The target is Immunity protein 8 from Bacillaceae.

Target sequence: MIIPKLYDLFILEEEWGKYEKDFKVTVEAFIGSNGKEEHEEVFTFYVVSPTYLDVVTAKSSVEVGRGLIIMKDFNIGVVETQITRLLPHCSGDTWEKVSMLLNRYGYGEYEKHPFL

Starting antibody Fv, numbered sequentially along each chain, with its residues marked VH or VL below: VH: EVQLVESGPALVKPTQTLTLTCSFSGFSLSASYVILSWIRQPPGKALEWLALINVFGSSKYITYSSSLKTRLTISKDTSKSQVVLTMTNMDPVDTATYYCARMDRDESVLNKYLDLWGRGTLVTVSS VL: QPVLTQPPSASGTPGQRVTISCSGSSSNIGNYYVSWYQQVPGTAPKLLIYGNDERPSGVPDRFSGSKSATSASLAISGLQSEDEADYYCAALVYRGGPHYVFGGGTKLTVL

In silico complex, binder last:
Amino acid sequence: MIIPKLYDLFILEEEWGKYEKDFKVTVEAFIGSNGKEEHEEVFTFYVVSPTYLDVVTAKSSVEVGRGLIIMKDFNIGVVETQITRLLPHCSGDTWEKVSMLLNRYGYGEYEKHPFL
Amino acid sequence: EVQLVESGPALVKPTQTLTLTCSFSGFSLSASYVILSWIRQPPGKALEWLALINVFGSSKYITYSSSLKTRLTISKDTSKSQVVLTMTNMDPVDTATYYCARMDRDESVLNKYLDLWGRGTLVTVSS
Amino acid sequence: QPVLTQPPSASGTPGQRVTISCSGSSSNIGNYYVSWYQQVPGTAPKLLIYGNDERPSGVPDRFSGSKSATSASLAISGLQSEDEADYYCAALVYRGGPHYVFGGGTKLTVL
């Protein structure tokens, strides 16, 4: 049983609107196997505000939400906590299974090359 | 038992490229995520962080000081237990002691610190 | 990027308590974990405090750290002559990829 562990988290990009409550912050999470070091993968999450979603859907009418962490006020420590709470639910016998489960919530770097 | 040892030339001429090597040993294979950094200190002046690299993970986690990034390249060779820093176009103001240091972390990945330092190597750029 | 600002010097007499401040150029140092390093002249720096207030093994408890929303502080109680050194605060910046920032350093003189 592989239980994924968060090893690093940083902000790649930030988009802020006219007001501080309109944001989309792209974060990258470095996630790997717990214990022995055999697997690692970067997962991208998009941290967005309800205001950001309101603005975007006013233009597009609808959005498909994958990789979203929705919060009123941006706080990187809260983002870390939420990702860490997801990880035990993404356990599996192989890294491929773990990665597949994590891709429900974020965008893994190996998703486009699962068989290479 | 963990050790970091810096090596490189003691004297460099202006415009030359400096190559520094950090040799590391004694890292546990149970340590699943290791970051090494280079830091420099001109004589009598403050510490200045230069670069970091994830030693046992993806090399796309390389970061450089914004003011120096056009002159810096960091790489790793895990088969030799080495990290290499190159700095192009050396100038007398780059005269400094160069340190290699290990960056560790706490329960929060946002809490990172340099828990082990090499002894440093002095590089003098002739005027 | 935040710039970490320290007073260039501090002094005290043996037995006194001395505090060294560290403030960020941005308004909210409270979003960062601060570390402190001690450097005795002619030697490599050594980790003194991490995580704002945690001491690694081997660091005496007369060294303590604290942090508010606007500043971090290193306190040295019961000052001793061997505490004469340079002290640096530092933090990991997680914006634009991970990078590390040092303060300008504080030279502590024990009178």

All structures and outcomes here are model predictions, and none has been checked by experiment.

## Round 1

Proline goes in place of VH Ser32 and arginine in place of VH Glu107, which only graze the target's Tyr7 and Glu80, respectively. The design ranks about the same, so the starting design remains the reference. Neither new residue makes a firm contact. The pose shifts, bringing VH Phe56 onto Tyr7, Phe30 and Ile31 but breaking hydrogen bonds to Glu40 and Ile11, changes that may cancel.

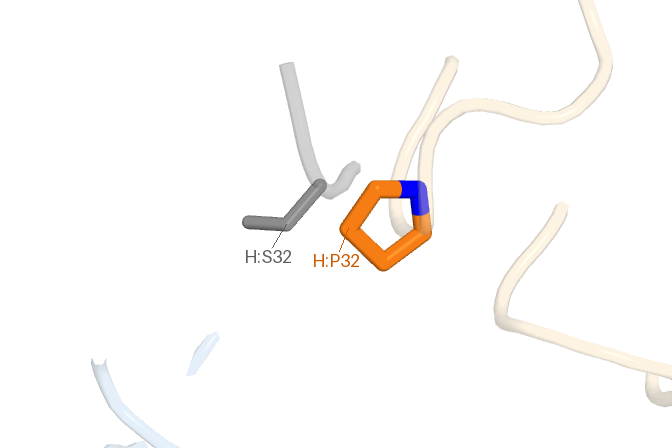
Proline in place of VH Ser32, with no target residue near enough to draw; close-ups show old side chains gray, new ones orange and target residues blue. Dashes in these pictures mark polar contacts in a single prediction; only those that persist from model to model count as bonds in the text.

## Round 2

Leucine in place of VH Asn54 comes with aspartate in place of VL Gly96. The old residues brush Glu40 and Ile11. The pair is predicted to strengthen binding and becomes the reference. VH Leu54 packs against Asp8, Phe10 and Phe30, while VL Asp96 makes a backbone hydrogen bond to Glu14 despite their like charges. Round 1 made similar trades elsewhere without benefit, so covering the two phenylalanines is a plausible source of the gain.

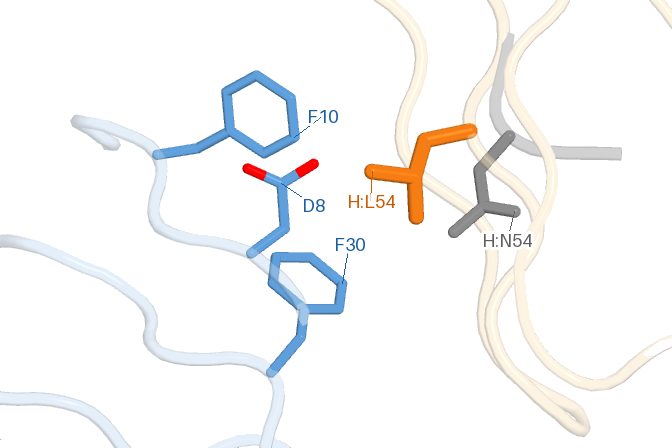
Leucine in place of VH Asn54, with target Asp8, Phe10 and Phe30.

## Round 3

This round puts asparagine in place of VH Gly57, whose backbone bonds to Glu40, and leucine in place of VL Arg95, which rests on Trp16. It ranks worse and is dropped. Both replacements hardly reach the target, and VH Leu54 slips off Asp8 and Phe10. Either swap could be responsible.

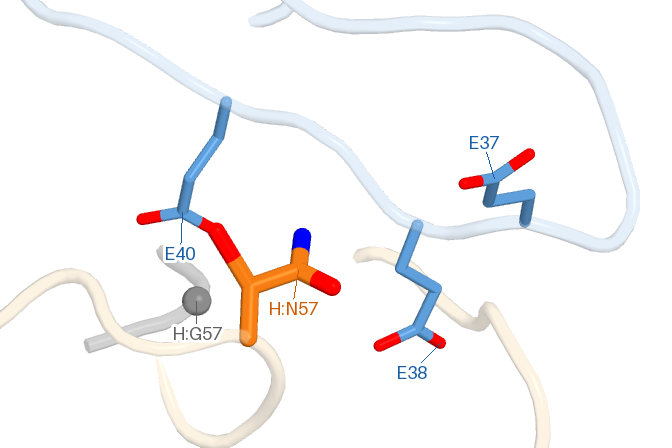
Asparagine in place of VH Gly57, with target Glu37, Glu38 and Glu40.

## Round 4

The swaps are proline in place of VH Leu54, which covers Asp8, Phe10 and Phe30, and glutamine in place of VH Lys112, which pairs with Asp8 and lies against Phe10. Predicted binding weakens, and the reference stands. In a shifted pose, the proline has no lasting contact and the glutamine only skims Asp8. Losing hydrophobic cover and a salt bridge together probably explains it.

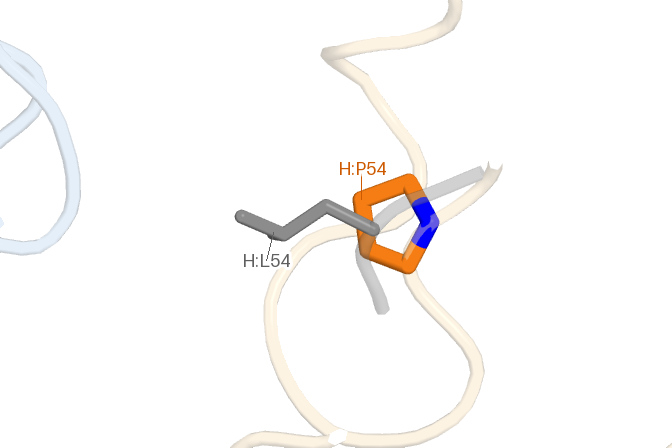
Proline in place of VH Leu54, with no target residue near enough to draw.

## Round 5

VH takes aspartate in place of Ser32, glycine in place of Ser108 and alanine in place of Val109. The serines touch the target's Gly35 and hydrogen-bond to its Glu80, respectively, while the valine packs along Leu6 to Leu9 and against Glu80. The result ranks far worse and is discarded. Alanine keeps a backbone bond to Glu80 but packs only on Asp8, and both serine contacts vanish. The smaller CDR-H3 residues likely leave the space between strand and helix underfilled.

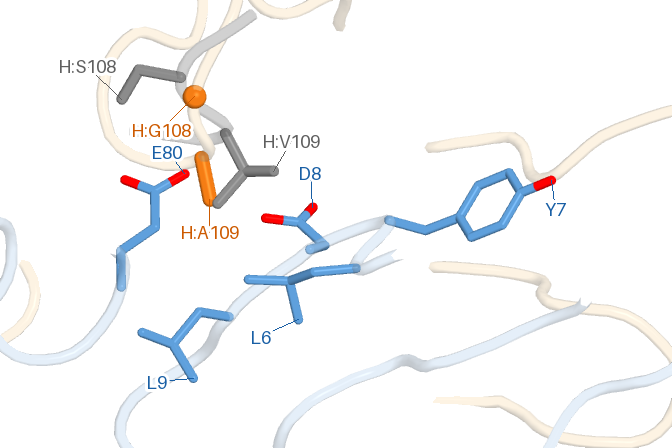
Alanine in place of VH Val109 and glycine in place of VH Ser108, with target Leu6 to Leu9 and Glu80.

## Round 6

Alanine goes in place of VH Asp104, asparagine in place of VH Arg105 and asparagine in place of VL Pro98. The aspartate has no stable contact, the arginine bonds to Tyr7's backbone near Lys5, and the proline sits on Phe10. This combination ranks better and is the new reference. VH Asn105 keeps the backbone bond without a positive charge beside Lys5. VL Asn98 retains Phe10 and adds packing and a hydrogen bond at Ile11's backbone. Both relieved repulsion and the added bond may help.

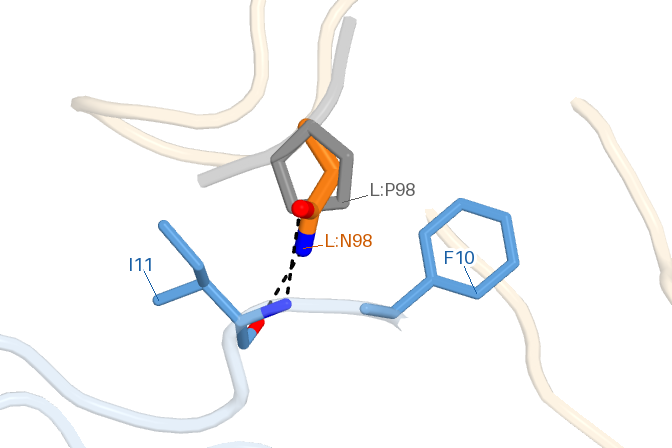
Asparagine in place of VL Pro98, with target Phe10 and Ile11.

## Round 7

VH receives phenylalanine in place of Leu54, lysine in place of Ser59 and glutamine in place of Lys112. The originals cover the target's Asp8, Phe10 and Phe30, bond to Glu109, and pair with Asp8, respectively. The swaps are predicted to weaken binding and are not kept. Phenylalanine holds both rings but loses Asp8, and glutamine offers Asp8 only a neutral hydrogen bond. The new lysine's salt bridge to Glu28 apparently cannot compensate.

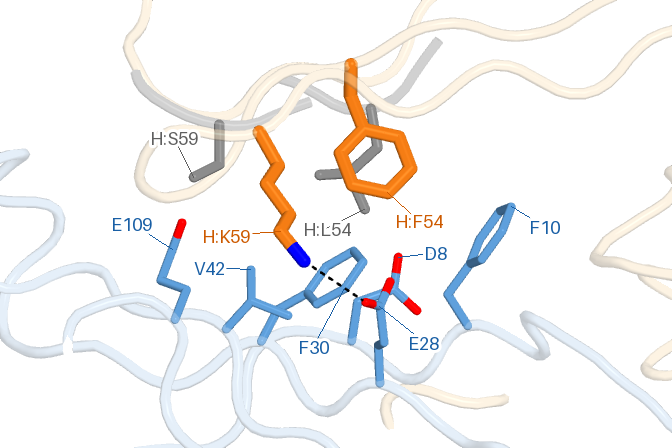
Phenylalanine in place of VH Leu54 and lysine in place of VH Ser59, with target Asp8, Phe10, Glu28, Phe30 and Glu109.

## Round 8

Valine in place of VH Tyr33 joins alanine in place of VH Gly57 and lysine in place of VL Arg95. The tyrosine engages Tyr7 and Asp8, the glycine bonds to Glu40, and the arginine now bridges Glu14 and Glu20 while lying on Trp16 and Phe74. The design ranks far worse, leaving the reference unchanged. Valine keeps only Tyr7 packing, alanine meets Glu37 instead, and lysine scarcely reaches Glu14. Charge alone seems a poor substitute for arginine's broad, flat tip, though all three swaps lose contacts.

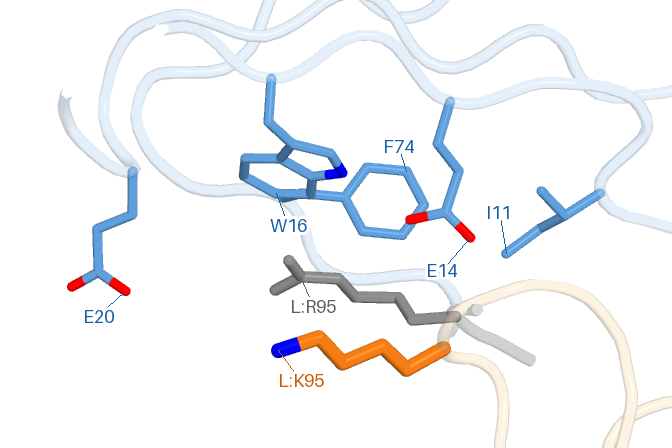
Lysine in place of VL Arg95, with target Ile11, Glu14, Trp16, Glu20 and Phe74.

## Round 9

Here valine goes in place of VH Leu110, which packs on Ile76 and Glu80, and serine in place of VL Tyr32, which has no steady contact. The pair ranks worse and is set aside. Serine likewise stays clear of the target, while valine reaches only Ile76, suggesting it is too short to span this helix face.

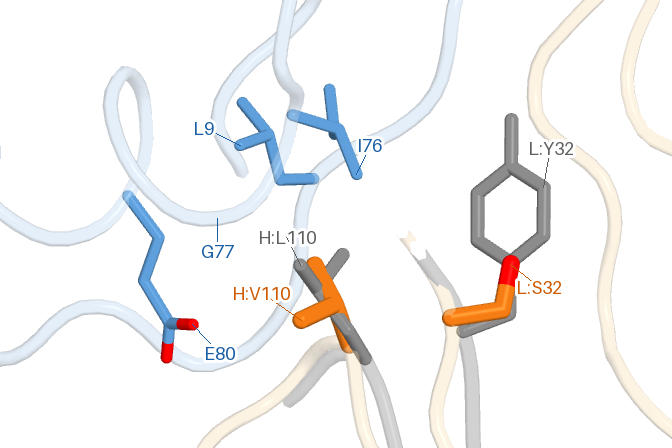
Valine in place of VH Leu110 and serine in place of VL Tyr32, with target Leu9, Ile76, Gly77 and Glu80.

## Round 10

Valine in place of VH Leu110, the contact to Ile76 and Glu80, returns alongside leucine in place of VH Ser59, the partner of Glu109. Predicted binding is weaker, so the reference holds. Valine again misses Glu80. VH Leu59 packs on Phe30 and Glu40 to Val42 but cannot bond to Glu109, and its added surface evidently fails to offset the losses.

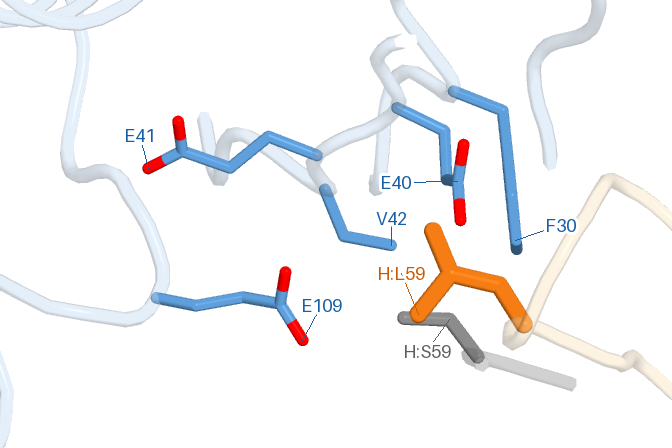
Leucine in place of VH Ser59, with target Phe30, Glu40, Glu41, Val42 and Glu109.

## Round 11

Tyrosine goes in place of VH Phe56, which packs on Tyr7, Phe30, Ile31 and Glu40, and arginine in place of VH Gly57, whose backbone bonds to Glu40. This ranks far worse and is abandoned. Tyrosine bonds to His39 and Glu109, and arginine pairs with Glu109, but VH Tyr33 leaves Tyr7 and VH Leu54 leaves Asp8. Every replacement of the glycine accompanies a decline, hinting that the loop needs its flexibility.

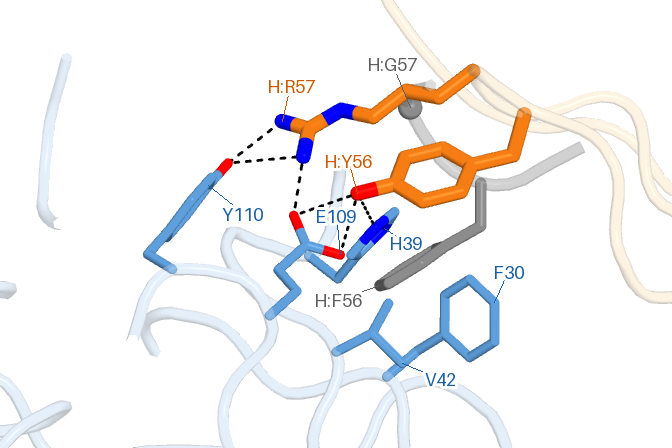
Tyrosine in place of VH Phe56 and arginine in place of VH Gly57, with target Phe30, His39, Val42, Glu109 and Tyr110.

## Round 12

The round pairs tyrosine in place of VH Lys112, which contacts Asp8 and Phe10, with phenylalanine in place of VL Leu92, which just brushes Phe10. Binding is predicted to weaken, and neither is adopted. Both rings pack on Phe10, and tyrosine hydrogen-bonds to Asp8. As with glutamine, the salt bridge is gone, which suggests Asp8 prefers a charged partner.

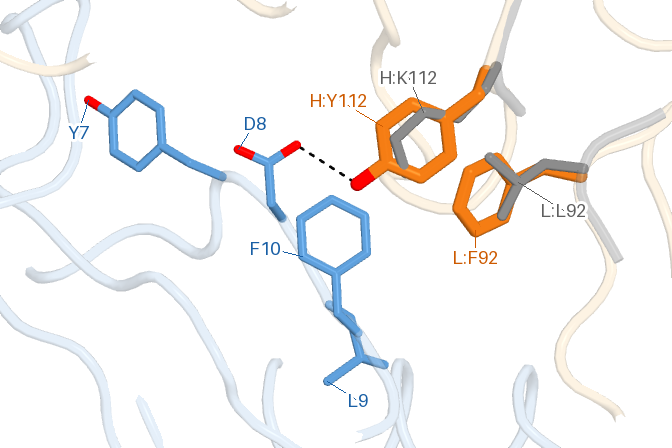
Tyrosine in place of VH Lys112 and phenylalanine in place of VL Leu92, with target Tyr7 to Phe10.

## Round 13

Arginine goes in place of VH Ile35, asparagine in place of VH Leu54 and isoleucine in place of VL Asn98. The first barely meets Asp8, the second covers Asp8 and both phenylalanines, and the third holds Phe10 and Ile11. The trio ranks worse and is dropped. Arginine pairs with Asp8, and asparagine bonds to it while still touching the rings, but isoleucine loses Ile11. Undoing two earlier swaps may outweigh the new salt bridge.

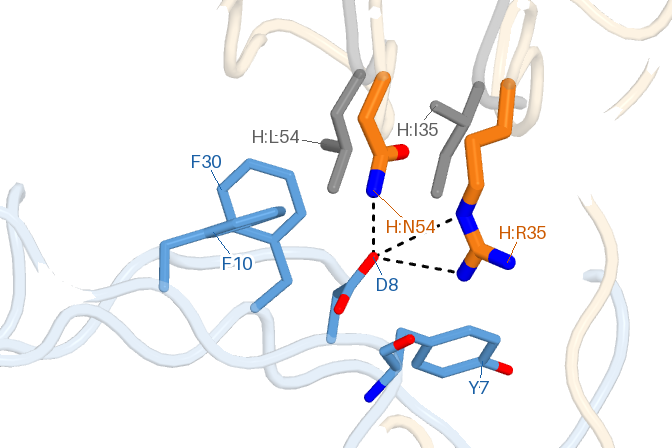
Asparagine in place of VH Leu54 and arginine in place of VH Ile35, with target Tyr7, Asp8, Phe10 and Phe30.

## Round 14

Lysine in place of VH Ile35 accompanies glutamine in place of VH Phe56 and phenylalanine in place of VL Leu92. The isoleucine and leucine graze Asp8 and Phe10, while the old ring spans Tyr7, Phe30, Ile31 and Glu40. Predicted binding strengthens, making this the reference. Lysine adds a second salt bridge to Asp8, and the new ring packs on Phe10. These plausibly outweigh glutamine's retreat to Glu40 alone and VH Tyr33's loss of Asp8, though no swap is isolated.

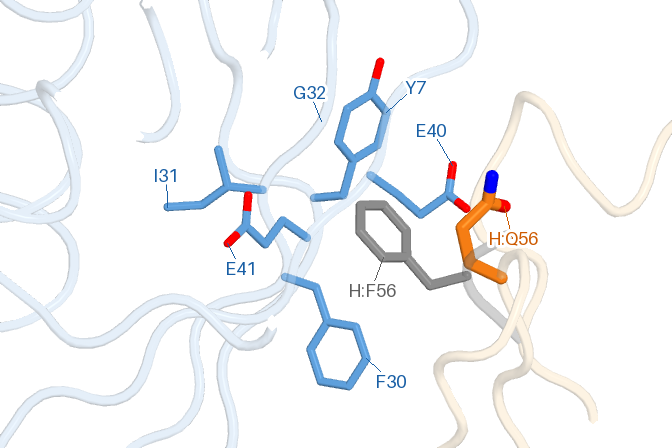
Glutamine in place of VH Phe56, with target Tyr7, Phe30, Ile31 and Glu40.

## Round 15

Leucine goes in place of VH Ser59, which touches Phe30 and bonds to Glu109, and tyrosine in place of VH Leu110, which lies on Ile76 and Glu80. The design ranks worse and is not retained. Leucine packs on Phe30 and Glu40, and tyrosine adds Gly77. However, the Glu109 bond and VH Ser108's bond to Glu80 disappear, perhaps costing more than the bulk gains.

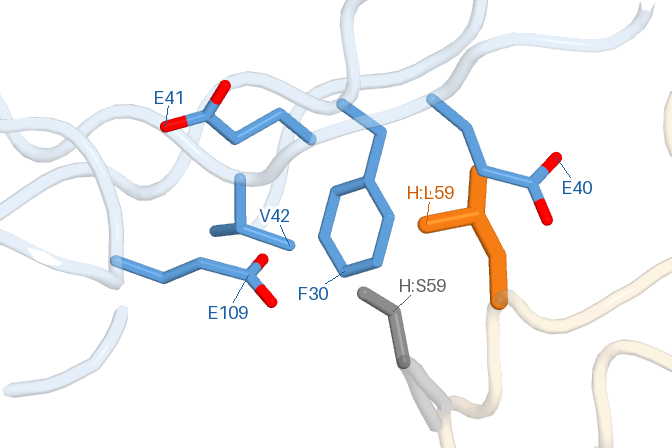
Leucine in place of VH Ser59, with target Phe30, Glu40, Glu41, Val42 and Glu109.

## What the target wants

The best design carries the swaps of rounds 2, 6 and 14. It ranks far better than the start and has a confidently predicted interface.

Final sequence: VH: EVQLVESGPALVKPTQTLTLTCSFSGFSLSASYVKLSWIRQPPGKALEWLALILVQGSSKYITYSSSLKTRLTISKDTSKSQVVLTMTNMDPVDTATYYCARMANDESVLNKYLDLWGRGTLVTVSS VL: QPVLTQPPSASGTPGQRVTISCSGSSSNIGNYYVSWYQQVPGTAPKLLIYGNDERPSGVPDRFSGSKSATSASLAISGLQSEDEADYYCAAFVYRDGNHYVFGGGTKLTVL

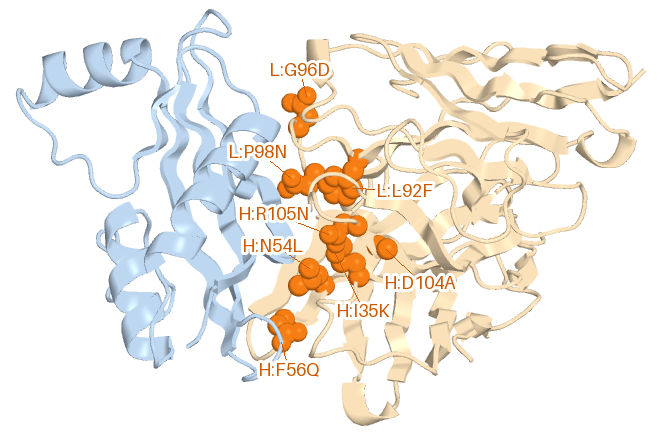
The final complex, with the target pale blue, the binder pale orange and side chains that differ from the start as orange spheres.

The predictions favor positive charge at the target's Asp8, from VH Lys35 and Lys112, and hydrophobic cover over Phe10 and Phe30, from VH Leu54, VH Tyr61 and VL Phe92. VH Tyr33 covers Tyr7, and VH Val109 and Leu110 fill the space from that strand to Ile76 and Glu80. Around this core, they favor serines at VH 59 and 108 for Glu109 and Glu80, VL Asn98 for Ile11's backbone, and VL Arg95 for the acidic and aromatic patch around Trp16.

Since swaps were always combined, individual preferences remain inferences. The predictions argue against neutralizing VH Lys112, replacing VH Gly57 or VL Arg95, shrinking VH Val109, resizing VH Leu110, or trading the serines' hydrogen bonds for bulk.